The target is the chi subunit of DNA polymerase III from Blochmannia: MIYKQGTFYLLPFIHHKNDLNTIEQLVCHLTKIHWRLGKTILITCDTHDQAKKINEALWNFEKNSFLPHGLFSKNTYNIPITIYWSQCCYDNKYRNTLINLMQKNKNFFLNFHEIIDFVPNEDNLKKLARIRYKSYRSLGFNLKTTHISTKNQ

The starting binder is a 90-residue minibinder: SNLSPEEKAALDKENRLMLAQQIVLARNIYNFIKEHPSEATKKVFEALKKIIEKYDAGGLSPDEVLALLHEIKKTLREYERIEDEAEEKQ

Structure prediction before any mutation:
Amino acid sequence: MIYKQGTFYLLPFIHHKNDLNTIEQLVCHLTKIHWRLGKTILITCDTHDQAKKINEALWNFEKNSFLPHGLFSKNTYNIPITIYWSQCCYDNKYRNTLINLMQKNKNFFLNFHEIIDFVPNEDNLKKLARIRYKSYRSLGFNLKTTHISTKNQ
Amino acid sequence: SNLSPEEKAALDKENRLMLAQQIVLARNIYNFIKEHPSEATKKVFEALKKIIEKYDAGGLSPDEVLALLHEIKKTLREYERIEDEAEEKQ
């Protein structure tokens, strides 16, 4: 098992600003890929409103089915894809993969095998992404950076 | 629609794996509502019961698998809506 891997996805553009959120569609695609590999996933958002948008995007991502997801809750039933926002109390449940949308790190318990993060195409947000990058490196993650192909839908 | 027999079989296998995973979630929510009944969740509870009974009976055709996946999605979206409304009242 390869431990502590991380990927930063370079976001290519903002041309779909007024359409469906490009980051939300990217998150849905990545969630499907990793869940199909048998991974449990935590998705972390800056705000409850952002979490609700990701939640709705996941509901609508597939026509006849859905990825088994839900917003963070104190309920005891297990949800393999959980959406968290900055106000939530962390529940210490093990999850394989973090998909992080938060710009500023909070006191996270980063016990994940894999982290997925994003570099927005905006200079101030790139600066915040570099801070996150350094934080993950200090925790022992092996990091790579990947471009998003715009040719593949 | 215009899939080869091999492609149809692969899709059906994938759909059955997805259904098995989604049934686990459906059972968990069913059991939670059973322990915490409310008038607002009564229809969701009955829908989940029927879904689970159909799955447990077995013998599902590929079309029945797809129908059940759709019914679970519809039911769990409704449950989420009920939960959201309850939180707003709190």

The site combines target helix residues, including W35, R36, N55, E56 and W59, with loops carrying F66, Y77 and I79. The binder lays helix 1 across target W35, F66 and Y77, and helix 3 against target W59 and F66. All structures and outcomes here are computed predictions, and none has been checked by experiment. Each mutant is compared with the reference, the best design so far.

Binder Q21, L25 and L76 rest against target W35, I79 and F66, respectively. What is the predicted consequence of Q21G+L25R+L76P for target engagement?

Result: Probably no change, so the starting design remains the reference. Binder G21 and P76 only graze the target, while R25 lies against target P68 and I79 and hydrogen-bonds to the H69 backbone. Gains may offset losses.

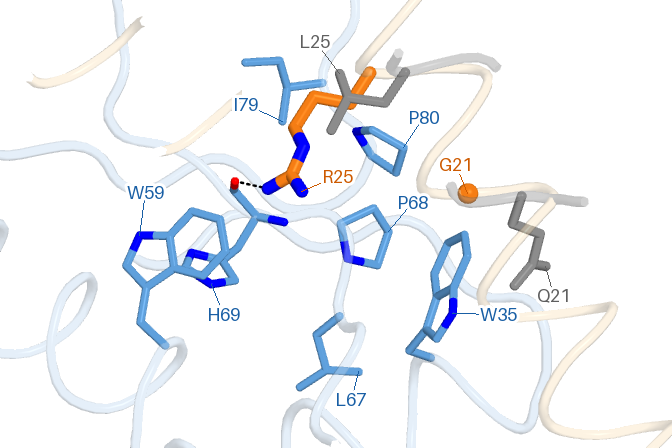
Binder L25R and Q21G, with old side chains in gray, new in orange, and target residues including W35, P68, H69 and I79 in blue. Here and below, any dashes link polar atoms that lie close in one sampled model; the text goes by what most predictions agree on, which may be fewer bonds.

Binder L17, in helix 1, has no steady contact with the target. Is the L17R mutant predicted to bind less well than the reference?

Result: No, about as well, and the edit is not kept. The arginine finds no lasting partner either, which probably explains the tie.

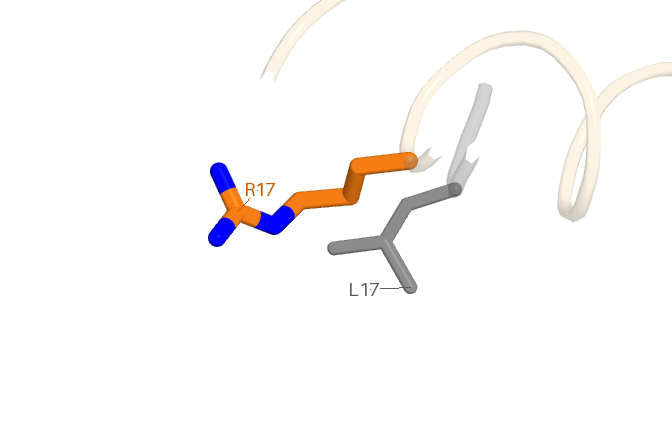
Binder L17R, with no target residue near enough to draw.

Binder F32 leans on target N75 and Y77, L76 touches target F66, and D84 has no stable contact. Is the predicted effect of F32D+L76Q+D84G on affinity positive, negative or null?

Result: Positive, and this mutant becomes the reference. Binder Q76 meets target W59 and hydrogen-bonds to the H69 backbone, while D32 makes only glancing contact and G84 has no steady partner. Binder L66 and L69 also settle against target F66. Helix 3 may be better seated, but no single edit can take the credit.

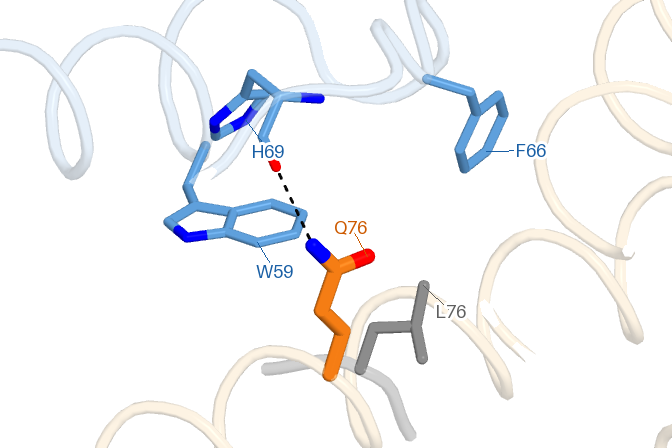
Binder L76Q with target W59, F66 and H69.

Binder Q21 both lies against target W35 and hydrogen-bonds to it. Is the Q21L mutant predicted to bind more strongly?

Result: No, it appears to bind far more weakly and is dropped. No reliable pose emerges. Leucine cannot make the hydrogen bond, but glycine is tolerated here alongside other edits, so the branched, greasy shape may also be at fault.

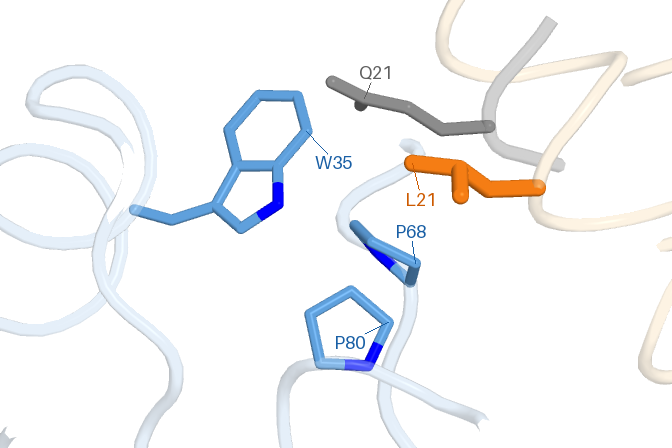
Binder Q21L with target W35, P68 and P80.

Binder Q22 hydrogen-bonds to the backbone of target F66. What is Q22N expected to do to target engagement?

Result: Probably strengthen it, and Q22N joins the reference. Asparagine keeps the bond with a side chain one carbon shorter, while binder K73 trades a backbone bond with target W59 for one with L67. The shorter amide may suit the spacing to this loop, though some other contacts are lost.

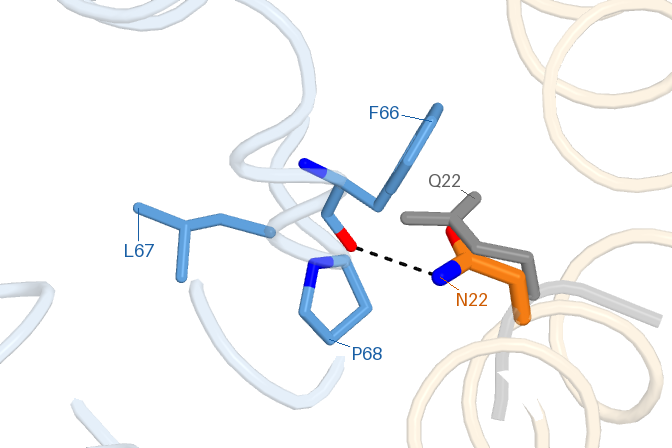
Binder Q22N with target F66, L67 and P68.

Binder M18 sits against target F66, while H36, in a binder loop, has no steady contact. Is M18H+H36N predicted to bind less well than the reference?

Result: Yes, less well, so neither edit stays. Binder H18 touches target W35 and F66, and N36 remains unengaged. A polar ring may suit this aromatic patch less than flexible methionine does, although the loop edit could also contribute.

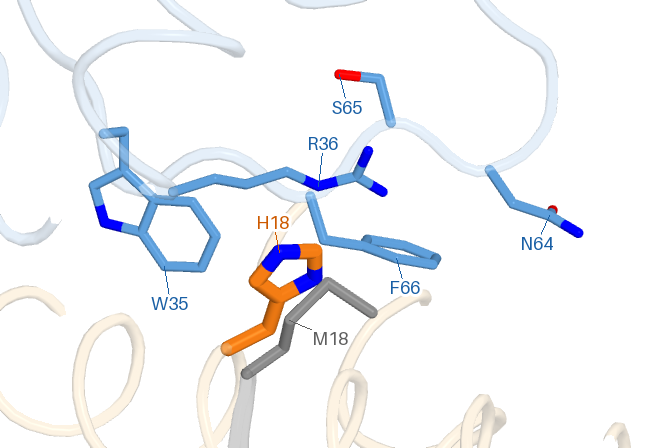
Binder M18H with target residues including W35 and F66.

Binder E80, in helix 3, hydrogen-bonds to target N55 and W59 and rests on the latter. Is the computed effect of E80P on affinity positive, negative or null?

Result: Strongly negative, and the reference stands. The mutant cannot be placed on the target with confidence. Proline removes the hydrogen-bonding carboxylate and may distort the helix too.

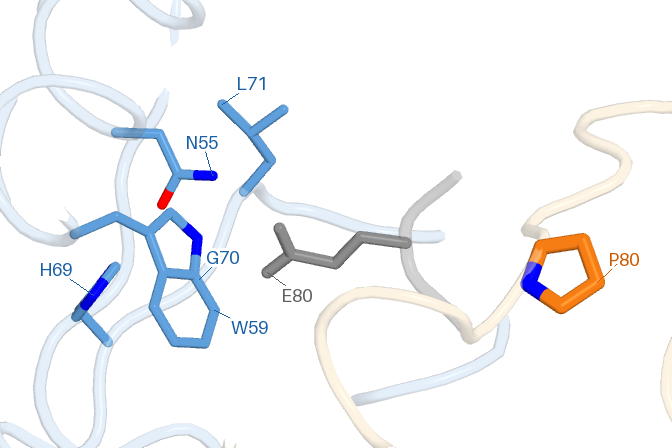
Binder E80P laid onto the earlier design's pose, with target residues including N55, W59 and H69.

Binder L17 still lacks a steady partner, and Q76 touches target W59 and bonds to the H69 backbone. Is L17R+Q76L predicted to bind more strongly?

Result: Yes, it appears to, and both edits enter the reference. Binder R17 now lies along target W35 and hydrogen-bonds to its backbone. The restored L76 keeps the contact with target W59 but gives up the H69 bond. Since L17R makes no evident difference in the starting design, any benefit from it probably depends on the other edits.

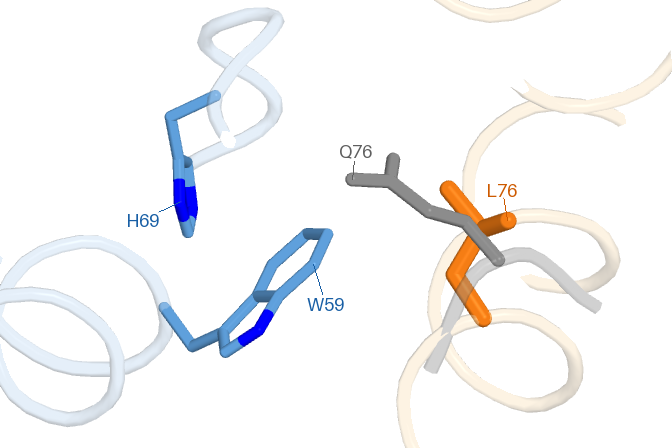
Binder Q76L with target W59 and H69.

In this reference, binder R17 holds target W35, D32 forms a salt bridge with target K74, and L69 touches target F66. What consequence is predicted for engagement with R17L+D32F+L69G?

Result: Probably weaker engagement, so the reference is unchanged. The pose shifts: binder F32 reaches target N75 and Y77, but L17 has no stable contact and G69 only brushes target N64. The new aromatic packing apparently fails to make up for what is lost.

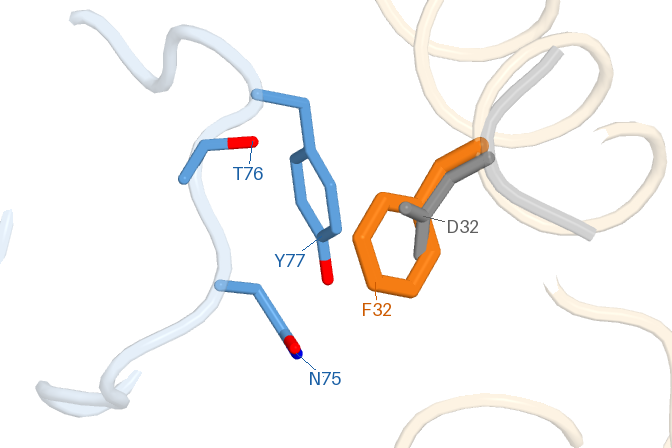
Binder D32F with target N75, T76 and Y77, the old binder laid onto the new pose.

Binder K73 lies across target W59 and F66 and bonds to the backbones of W59 and S65, while binder R17 and D32 engage target W35 and K74. Is R17F+D32N+K73E expected to bind less well than the reference?

Result: Yes, far less well, and it is set aside. Binder E73 still touches target W59, N32 rests on target N75, and F17 hardly reaches target W35. The backbone bonds and the salt bridge are gone. Neither glutamate nor phenylalanine offers a side-chain donor to a backbone carbonyl, which plausibly explains part of the loss.

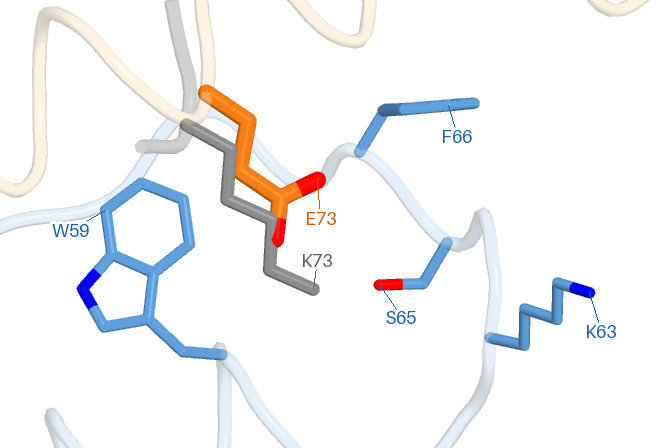
Binder K73E with target W59, K63, S65 and F66.

Binder R17 bonds to target W35, M18 spans target W35 and F66, and L69 also meets that phenylalanine. Is the modelled effect of R17W+M18F+L69K on affinity positive, negative or null?

Result: Strongly negative, and none of the edits is kept. Binder W17 contacts target W35 and R36 without the backbone bond, F18 keeps only target F66, and K69 bonds to the target N64 backbone. Binder positions 66, 69 and 70 all lose their packing on target F66, so uncovering that ring may contribute.

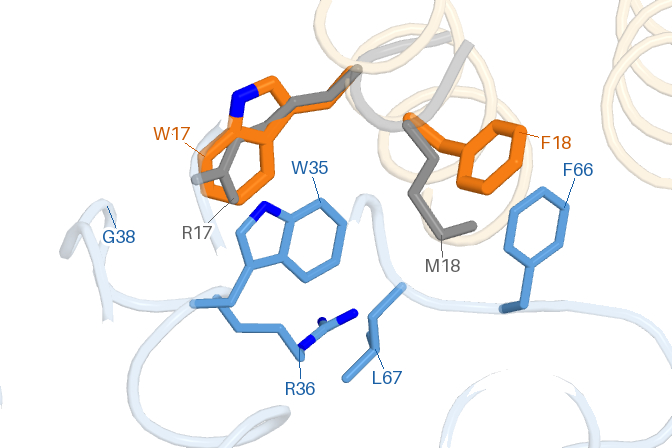
Binder M18F and R17W with target residues including W35, R36 and F66.

Binder E80 still bonds to target N55 and W59 in the current reference. Is E80P predicted to strengthen binding in this background?

Result: No, binding appears far weaker, and the glutamate stays. The pose shifts, leaving binder P80 just skimming target N75. Binder R17 loses target W35 and ends up near the like charge of target R36. Disturbing helix 3 thus seems to unsettle helix 1 as well.

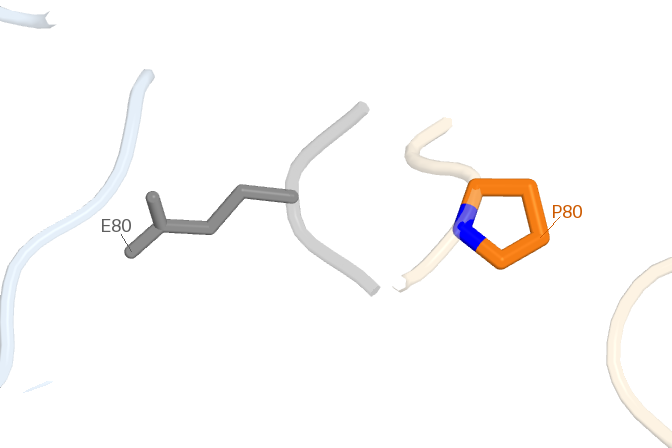
Binder E80P, the old binder laid onto the new pose, with no target residue near enough to draw.

Binder R17 gives target W35 both packing and a backbone hydrogen bond. What is the predicted consequence of R17M alone for engagement?

Result: Probably much weaker engagement, so arginine is retained. Binder M17 finds no steady contact, and N28 loses its hold on target N75. This single edit suggests that arginine's reach and hydrogen-bond donors matter in this background.

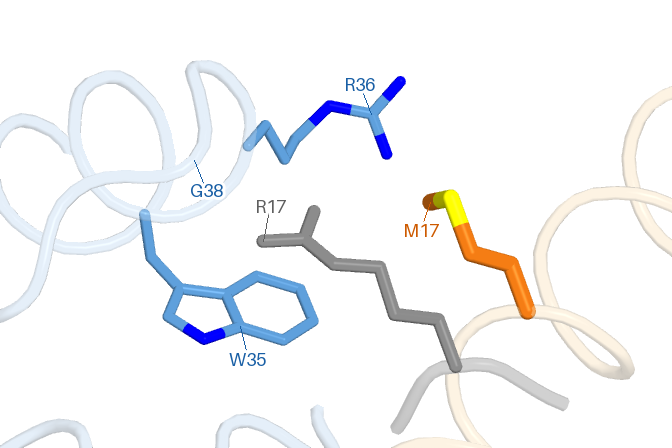
Binder R17M with target W35, R36 and G38.

Binder L25 nestles against target N75 and I79. Is the L25K mutant predicted to bind less well than the reference?

Result: No, about as well, and the reference holds. Lysine keeps the contact with target I79 and exchanges N75 packing for a bond to the H69 backbone, apparently an even trade.

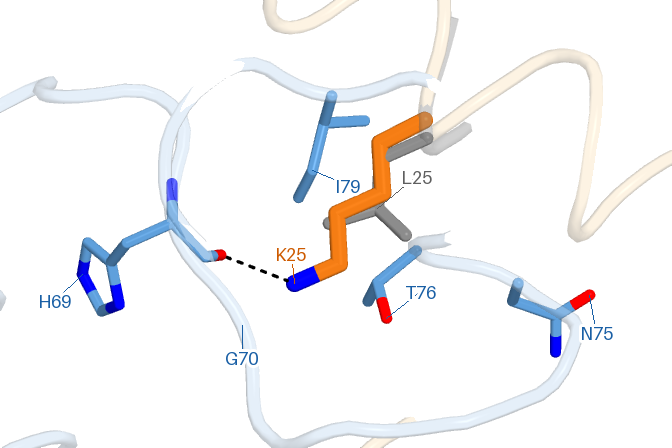
Binder L25K with target residues including H69, N75 and I79.

Binder L25 touches target N75 and I79, N28 rests on target N75 and bonds to its backbone, and L69 meets target F66. Is the predicted effect of L25S+N28L+L69I on affinity positive, negative or null?

Result: Strongly negative, and the mutant is discarded. With no trustworthy pose, contacts cannot identify the cause. Serine's short reach and the loss of the amide at binder position 28 are both candidates.

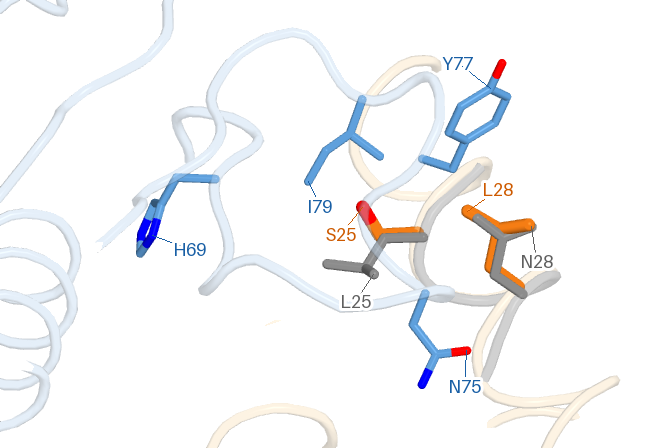
Binder L25S and N28L laid onto the earlier design's pose, with target H69, N75, Y77 and I79.

Binder A20 has no lasting contact, while L25 sits on target N75 and I79. Is A20V+L25K predicted to bind more strongly?

Result: No, it appears comparable and is not carried forward. Binder K25 again touches target I79 and bonds to the H69 backbone. Binder V20 has no steady partner and is probably a bystander.

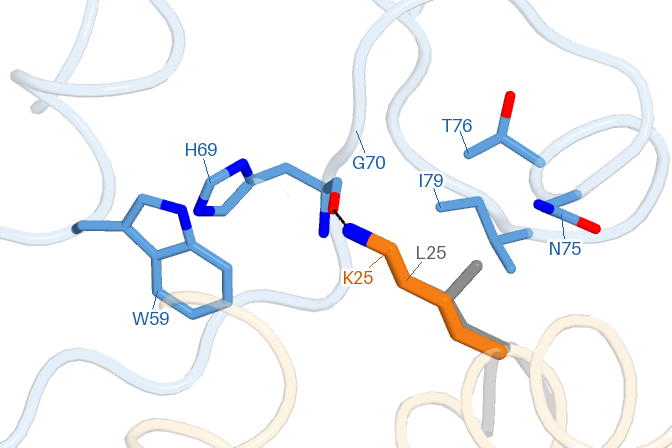
Binder L25K with target residues including W59, H69, N75 and I79.

The best design overall is the start plus L17R+Q22N+F32D+D84G: SNLSPEEKAALDKENRRMLAQNIVLARNIYNDIKEHPSEATKKVFEALKKIIEKYDAGGLSPDEVLALLHEIKKTLREYERIEGEAEEKQ

It ranks far above the start, and its interface is predicted with confidence.

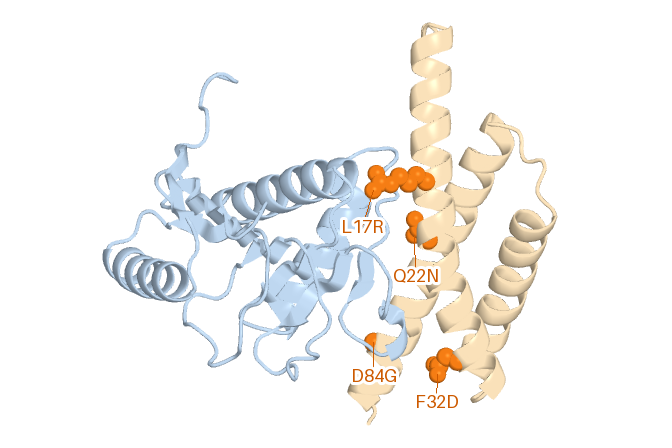
The final complex, with the target in pale blue, the binder in pale orange, and side chains that differ from the start as orange spheres.

The predictions favor a binder that covers target W35, W59 and F66 while hydrogen-bonding to the nearby backbone. On binder helix 1, that means arginine at 17 and glutamine at 21 for target W35, flexible methionine at 18 between target W35 and F66, and the short amide of asparagine at 22 for the F66 backbone. Binder position 25 accepts leucine or lysine, both long enough to reach target I79. Binder E14, N28 and D32 add polar contacts with target R36, N75 and K74, though their separate contributions are untested.

On binder helix 3, the favored design sets leucines 66 and 69 against target F66, and surrounds target W59 with K73, L76, R77 and E80. The single edits to avoid are leucine at 21, methionine at 17 and proline at 80. With less certainty, because the edits come in combination, the predictions also discourage aromatic rings at 17 or 18, reversing the charge at 73, and giving up leucine at 69.